Client: A tyrosine sits between charged and hydrophobic patches on the helical face of my target, the crAss001_48 related protein from Limosilactobacillus.

The target sequence is: MSNKELLDKIMVEKADLDSKLGRLEKFIRSSKFYDLLLQHRHVLLEQYKAMGSYSVALLERIILVRQEMGVFGNEDNRPSEYVSNTEEK

My starting antibody Fv is: VH: EVQLLESGGGLVQPGGSLRLSCAASGITFNEENSMYWVRQAPGKGLEWIGSIRFYGGVFTYYADSAKGRFTISRDNSKNTLYLQMNSLRAEDTAVYYCARGRVGTRFALDLWGQGTLVTVSS VL: DIQMTQSPSSLSASVGDRVTITCQASESVDSNYLAWYQQKPGKAPKLLIYRASSLQSGVPSRFSGSGSGTDFTLTISSLQPEDFATYYCQQNNIFLFNRSTFGGGTKVEIK

Computed backbone of the complex, before any changes:
């Protein structure tokens, strides 16, 4: 799978997750949330935290893939080696 | 380069309003960044006032001390964040900083402006 | 809301001393969202440590962070003249509806 193809797949996955995360946040912030039993409220808060952590991880993957594409372009999924800045400070 | 520059501070009477600006350069208001307002009263510690998050939409969050009186907004065309402060009180006297958190540091505030002083006094 | 309590509120130390500052949360904090800042008079704060133990770029290695759950520590292994400042911890988990909290600060002064 090319970096371009990987990036596109991760971006679709993140967009779907973020849509669900946004709807869940809106519900948790609403008064209707407090109509739920305590057990349900606790589990939904845990679900929200888990989905948030997942979204952050996907964003970091997007950043890493874009960085690799910027160094080598979009035709090859080569890991970048460390490239020191050759300019003075 | 990458920097944040606050402006709009000054002297205002209790009950008054003031709008602070935070001009960002080298930063895009996108999912990789969240932006924050943090204040510091003279001789006191740091207090988070509110933030704006760009995941799956734009979300704003406020400390209890600010809720209902302060509003965070932005203008992407000017790359500028705003803090609208209404119903100001003496206890709102502080230096107001804008700051940035990036996903790579899990939104630790790795870039701060110089701050702008707001004085609420008769 | 999560309260962050720093200890001590102030301390006096000599150059070369090992300095330890603690931050205690009123409930468990995800260490990924725990940070430490340095602030000198008249200046904006500066990030030192993120994710409880990761050193920010450009920060000297004498600074280190540790801890998890409710108890976190900032350590300066050998205090330097430029380290006399006020230090703050912060929890900032944006997925807890962004109820960010700073500790009250620890002022480190010359003995």
């Amino acid at each position: 799978m090319s970096n371009k193809e990987l990036l596109d797949k991760i971006m679709v996955e993140k967009a779907d997750l973020d849509s669900k995360l946004g709807r869940l946040e809106k519900f948790i912030r609403s008064s209707k949330f407090y109509d739920l039993l305590l057990q349900h409220r606790h589990v939904l808060l845990e679900q929200y935290k888990a989905m948030g952590s997942y979204s952050v991880a996907l964003l970091e993957r997007i950043i890493l893939v874009r960085q690799e594409m910027g160094v080598f372009g979009n035709e090859d999924n080569r890991p970048s080696e460390y490239v020191s800045n050759t300019e003075e400070k | 380069e990458v920097q944040l520059l606050e402006s709009g501070g000054g002297l205002v009477q209790p009950g008054g309003s003031l709008r602070l600006s935070c001009a960002a350069s080298g930063i895009t208001f996108n999912e990789e960044n969240s932006m924050y307002w943090v204040r510091q009263a003279p001789g006191k510690g740091l207090e988070w006032i509110g933030s704006i998050r760009f995941y799956g939409g734009v979300f704003t969050y406020y400390a209890d001390s600010a809720k209902g009186r302060f509003t965070i907004s932005r203008d992407n065309s000017k790359n500028t964040l705003y803090l609208q402060m209404n119903s100001l009180r003496a206890e709102d006297t502080a230096v107001y900083y804008c700051a940035r958190g990036r996903v790579g540091t899990r939104f630790a505030l790795d870039l701060w402006g110089q701050g702008t002083l707001v004085t609420v006094s008769s | 809301d999560i309260q962050m309590t720093q200890s001590p509120s102030s301390l006096s130390a000599s150059v070369g001393d090992r300095v330890t500052i603690t931050c205690q949360a009123s409930e468990s904090v995800d260490s990924n969202y725990l940070a430490w800042y340095q602030q000198k008079p008249g200046k904006a704060p500066k990030l030192l440590i993120y994710r409880a133990s990761s050193l920010q770029s450009g920060v000297p290695s004498r600074f280190s962070g540790s801890g998890s759950g409710t108890d976190f520590t900032l350590t300066i292994s050998s205090l330097q003249p430029e380290d006399f400042a006020t230090y703050y911890c912060q929890q900032n988990n944006i997925f807890l509806f962004n109820r960010s909290t700073f500790g009250g600060g620890t002022k480190v002064e010359i003995k």

How do they meet?

Consultant: That tyrosine is Tyr48. Antibody residues carry HC or LC, for heavy or light chain; unmarked residues are the target's. Numbering is sequential along each chain. Every structure and effect on binding here comes from computation rather than experiment.

LC Phe95 and LC Phe97 pack against Tyr48, while HC Arg53 hydrogen-bonds to it and pairs with Glu25. HC Val103 covers Val56 and Leu59, and HC Arg106 forms a salt bridge with Glu60.

Client: What does LC Phe95Leu/Leu96Phe do?

Consultant: It is predicted to be harmless, and the baseline stays. LC Leu95 keeps Gly52 and Val56 but trades Tyr48 packing for a backbone hydrogen bond. LC Phe96 now lies against Tyr48 and Lys49, perhaps compensating.

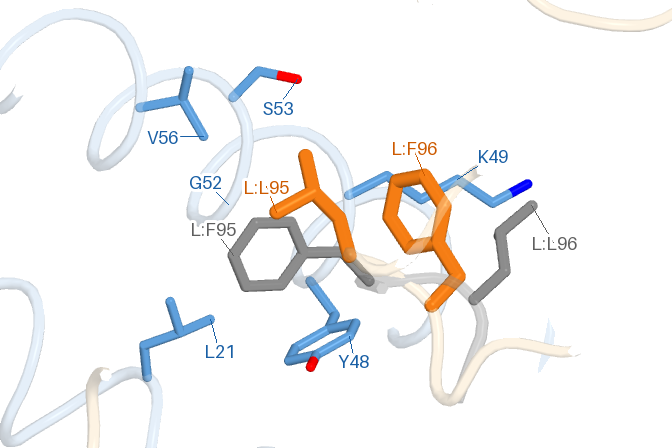
LC Phe95Leu/Leu96Phe near Tyr48 and Lys49, with old side chains gray, new ones orange and target residues blue. Only one of the repeated predictions is pictured each time, with dashes for its possible hydrogen bonds; a bond that most other predictions lack is treated as absent in the text.

Client: And HC Gly104Leu with LC Tyr33Ser?

Consultant: The pair is predicted to be tolerated, without displacing the baseline. HC Leu104 reaches Glu60 and Ile63, where glycine only grazes Glu60. The pose shifts, and HC Tyr61 and HC Arg106 lose packing, possibly cancelling the benefit.

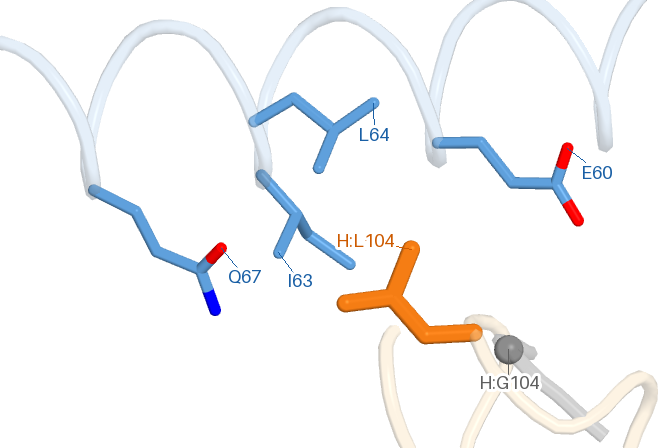
HC Gly104Leu beside Glu60, Ile63 and Leu64.

Client: What about HC Val58Ser with LC Phe95Gly?

Consultant: That is a predicted loss. No reliable pose emerges, but glycine removes the ring covering Tyr48, Gly52 and Val56. That seems the likelier cause, since HC Val58 has no stable contact.

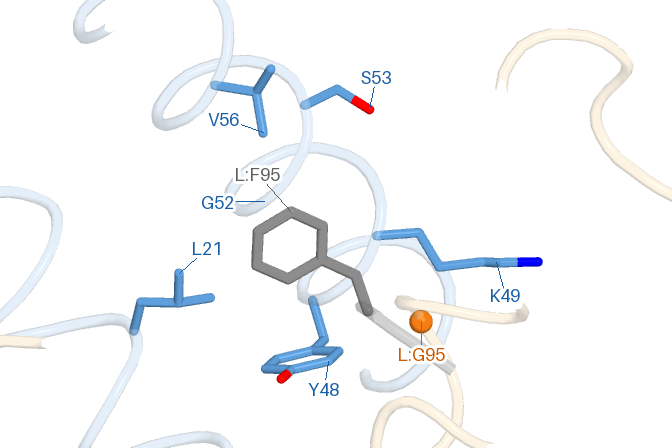
LC Phe95Gly overlaid on the earlier pose, near Tyr48 and Val56.

Client: HC Tyr55Pro/Thr60Ser/Val103Pro with LC Phe95Leu?

Consultant: This mutant is a poorer predicted binder, and its placement is uncertain. Prolines replace two residues touching Leu59 and may distort their loops, though no swap is isolated.

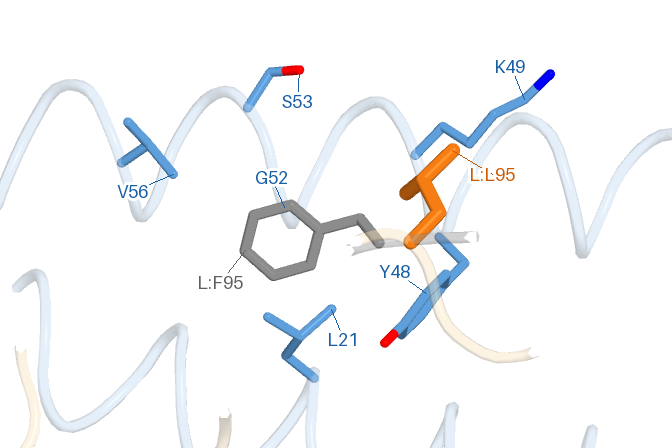
LC Phe95Leu overlaid on the earlier pose, near Tyr48 and Gly52.

Client: How does HC Phe59Arg with LC Phe97His fare?

Consultant: It is predicted to be tolerated, leaving the baseline unchanged. HC Arg59 gains a salt bridge to Glu25 as HC Arg53 loses its own. LC His97 gives up broad packing around Ile28, Leu45 and Tyr48; new contacts elsewhere may offset that.

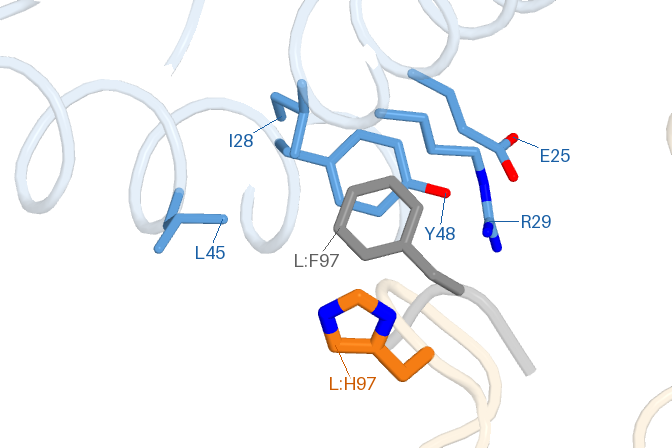
LC Phe97His near Ile28, Arg29, Leu45 and Tyr48.

Client: And HC Gly56Ala/Thr105Gly?

Consultant: This is predicted to be helpful and becomes the baseline. The added methyl of HC Ala56 turns a glancing contact with Asp18 into packing. HC position 105 has no lasting contact either way, but glycine might let its loop settle differently, so either swap could contribute.

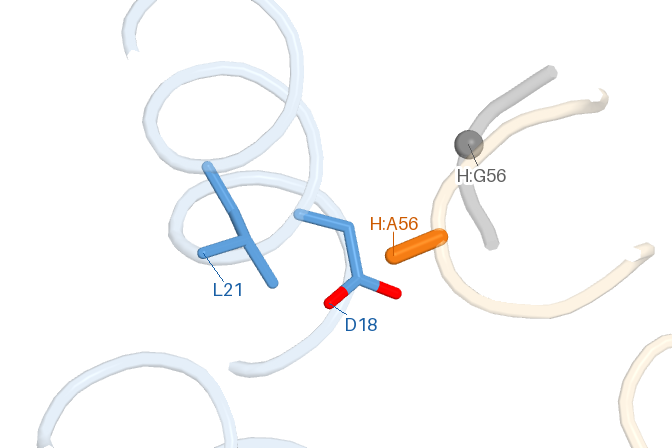
HC Gly56Ala beside Asp18 and Leu21.

Client: What about HC Gly105Ser with LC Tyr33Phe?

Consultant: It is predicted to be harmful. Neither new residue holds the target, suggesting an indirect effect: the antibody shifts, and HC Tyr55 loses its hydrogen bonds to Ser55.

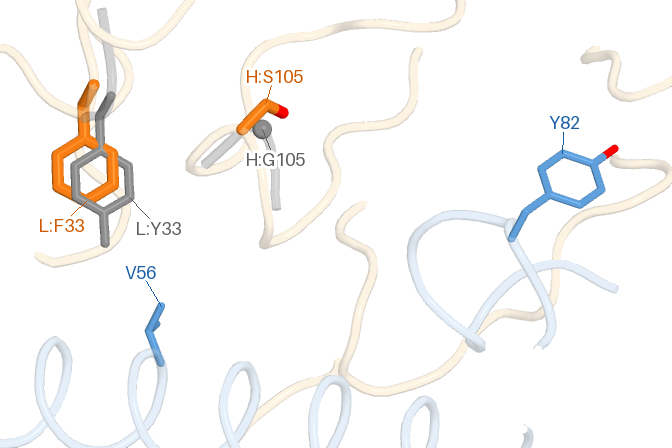
LC Tyr33Phe and HC Gly105Ser, with Val56 and Tyr82.

Client: HC Phe59Val/Arg102Leu/Val103Tyr with LC Ser57Gly?

Consultant: A large predicted loss, with no dependable pose. The swaps remove a ring from Gly22 and Glu25, remove the charge paired with Glu81, and add bulk at Leu59. Any of these could matter.

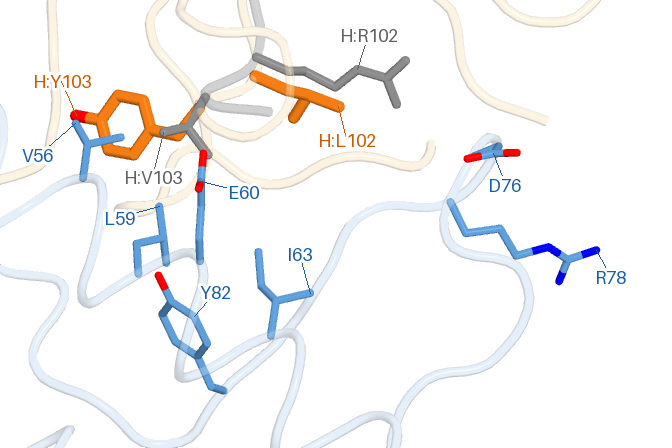
HC Arg102Leu/Val103Tyr near Leu59, Arg78 and Tyr82.

Client: How about HC Thr28Ile/Ala56Gly with LC Tyr33Gln/Phe95Tyr?

Consultant: This is predicted to be damaging. HC Ile28 gains Glu75, but HC Gly56 loosens the Asp18 contact, and LC Tyr95 moves from Leu21 and Tyr48 toward Lys49 and Ser53. The lost packing plausibly outweighs the new.

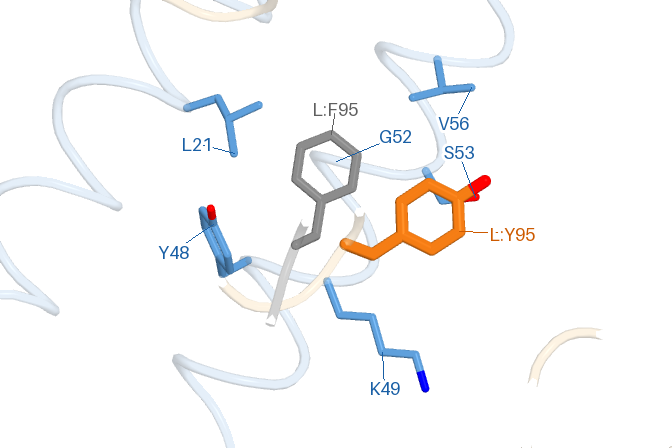
LC Phe95Tyr among Tyr48, Lys49, Ser53 and Val56.

Client: And HC Thr60Gln with LC Tyr33Arg?

Consultant: It is a much poorer predicted binder. HC Gln60 retains the backbone hydrogen bond to Arg29, and LC Arg33 still only brushes Val56, so local contacts do not explain it. In the shifted pose, however, LC Phe97 leaves Glu25 and Tyr48.

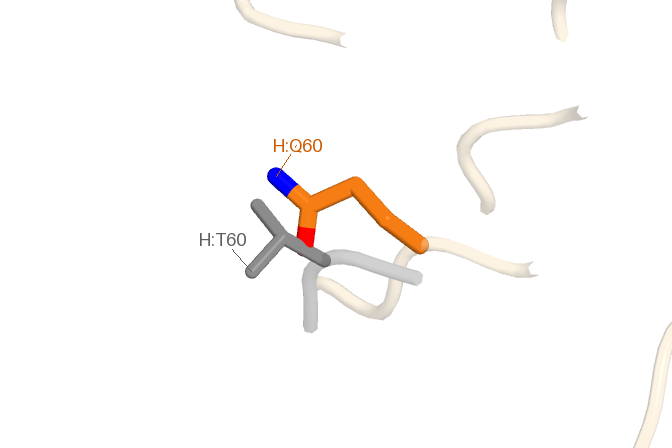
HC Thr60Gln, with no target residue near enough to draw.

Client: What does HC Phe59Ile with LC Ser57Thr do?

Consultant: It is predicted to be harmful. HC Ile59 loses the ring's packing on Gly22 and Glu25, while LC position 57 remains without a stable contact. A flat ring may suit the shallow surface over a helical glycine better than a branched chain.

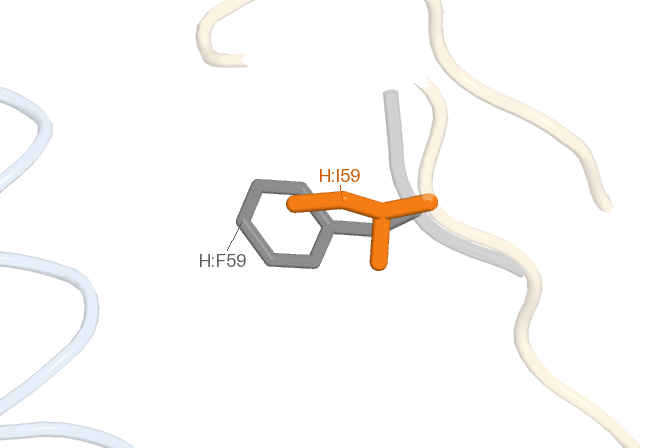
HC Phe59Ile, with the old binder overlaid on the new pose and no target residue near enough to draw.

Client: And HC Phe59Leu/Thr60Gln?

Consultant: Another predicted loss. Leucine likewise fails to hold Gly22 and Glu25, and HC Gln60 here loses the backbone bond to Arg29. Hydrophobicity alone seems insufficient at HC position 59; reach may matter, since the mutant with arginine there keeps Glu25.

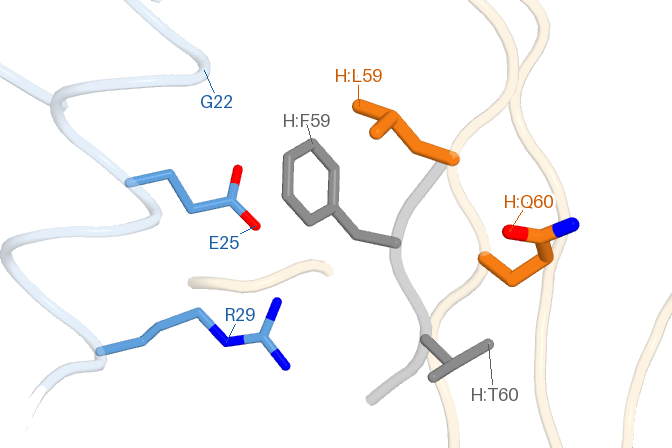
HC Phe59Leu/Thr60Gln beside Gly22, Glu25 and Arg29.

Client: What about HC Tyr55Phe/Arg102Tyr?

Consultant: This is predicted to be advantageous and is carried forward. HC Phe55 gives up hydrogen bonds but packs against Ser55, Val56 and Leu59. HC Tyr102 exchanges the Glu81 salt bridge for packing on Arg78, Pro79 and Tyr82. That broader surface may repay the lost polar bonds.

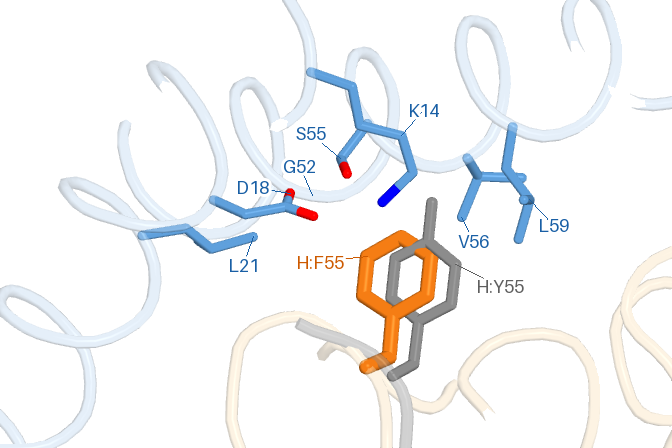
HC Tyr55Phe near Ser55, Val56 and Leu59.

Client: HC Phe55Leu/Gly104Met with LC Ser57Tyr/Asn98Asp?

Consultant: A predicted gain, giving a new baseline. HC Met104 spans Glu60, Ile63 and Leu64, where glycine offers almost nothing. HC Leu55 keeps only light contacts, LC Tyr57 loses Glu81, and LC Asp98 makes no lasting contact. Methionine's flexible, nonpolar chain is a plausible contributor, though four swaps change together.

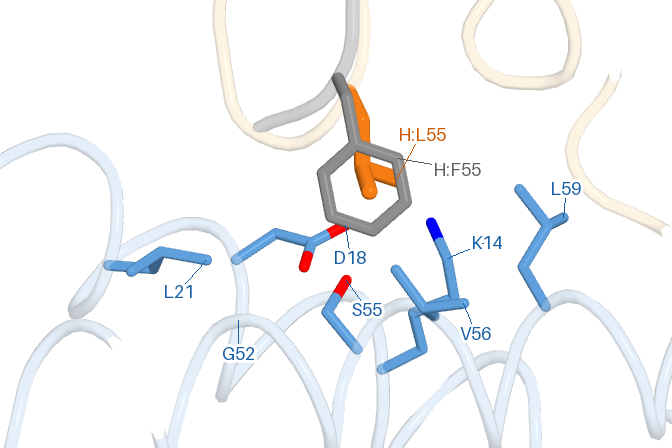
HC Phe55Leu near Lys14, Ser55 and Leu59.

Client: And HC Ala56Val/Met104Lys/Arg106Met with LC Phe95Val?

Consultant: This is predicted to be severely damaging. HC Val56 preserves alanine's contacts, but HC Lys104 leaves Glu60 and Leu64, HC Met106 cannot form the Glu60 salt bridge, and LC Val95 loses the whole patch around Tyr48. These losses probably add up.

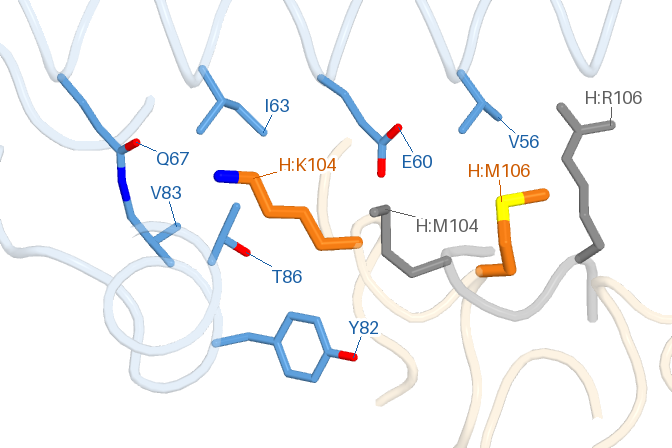
HC Met104Lys/Arg106Met near Val56, Glu60, Ile63 and Tyr82.

Client: Which design comes out best overall?

Consultant: The one carrying HC Tyr55Leu/Gly56Ala/Arg102Tyr/Gly104Met/Thr105Gly and LC Ser57Tyr/Asn98Asp. It is a far better predicted binder than the start, with a confidently modelled interface.

Its sequence is: VH: EVQLLESGGGLVQPGGSLRLSCAASGITFNEENSMYWVRQAPGKGLEWIGSIRFLAGVFTYYADSAKGRFTISRDNSKNTLYLQMNSLRAEDTAVYYCARGYVMGRFALDLWGQGTLVTVSS VL: DIQMTQSPSSLSASVGDRVTITCQASESVDSNYLAWYQQKPGKAPKLLIYRASSLQYGVPSRFSGSGSGTDFTLTISSLQPEDFATYYCQQNNIFLFDRSTFGGGTKVEIK

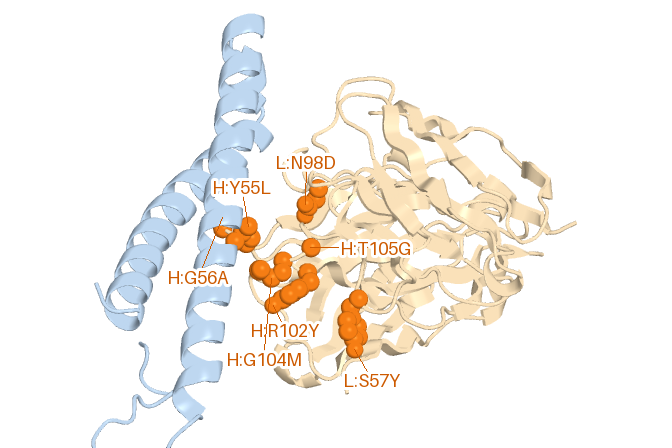
The final complex, with the target pale blue, the binder pale orange and side chains differing from the start as orange spheres.

Client: So what does this target want from a binder?

Consultant: The predictions favor nonpolar packing along its helices, flanked by matched charges. Rings at LC Phe95 and LC Phe97 cover Tyr48, though the latter appears replaceable, and HC Phe59 lies over Gly22 and Glu25. HC Arg53 and HC Tyr61 supply polar partners for Glu25, HC Arg106 for Glu60, and HC Glu31 for Lys14.

The favored combinations put a small alanine at HC 56, tyrosine at HC 102, compact valine at HC 103, a long nonpolar chain at HC 104 and glycine at HC 105. The predictions argue against glycine or valine at LC 95, branched aliphatic residues at HC 59, prolines at HC 55 and HC 103, and removing Glu60's charged partner. Because every mutant combines swaps, each of these preferences remains an inference.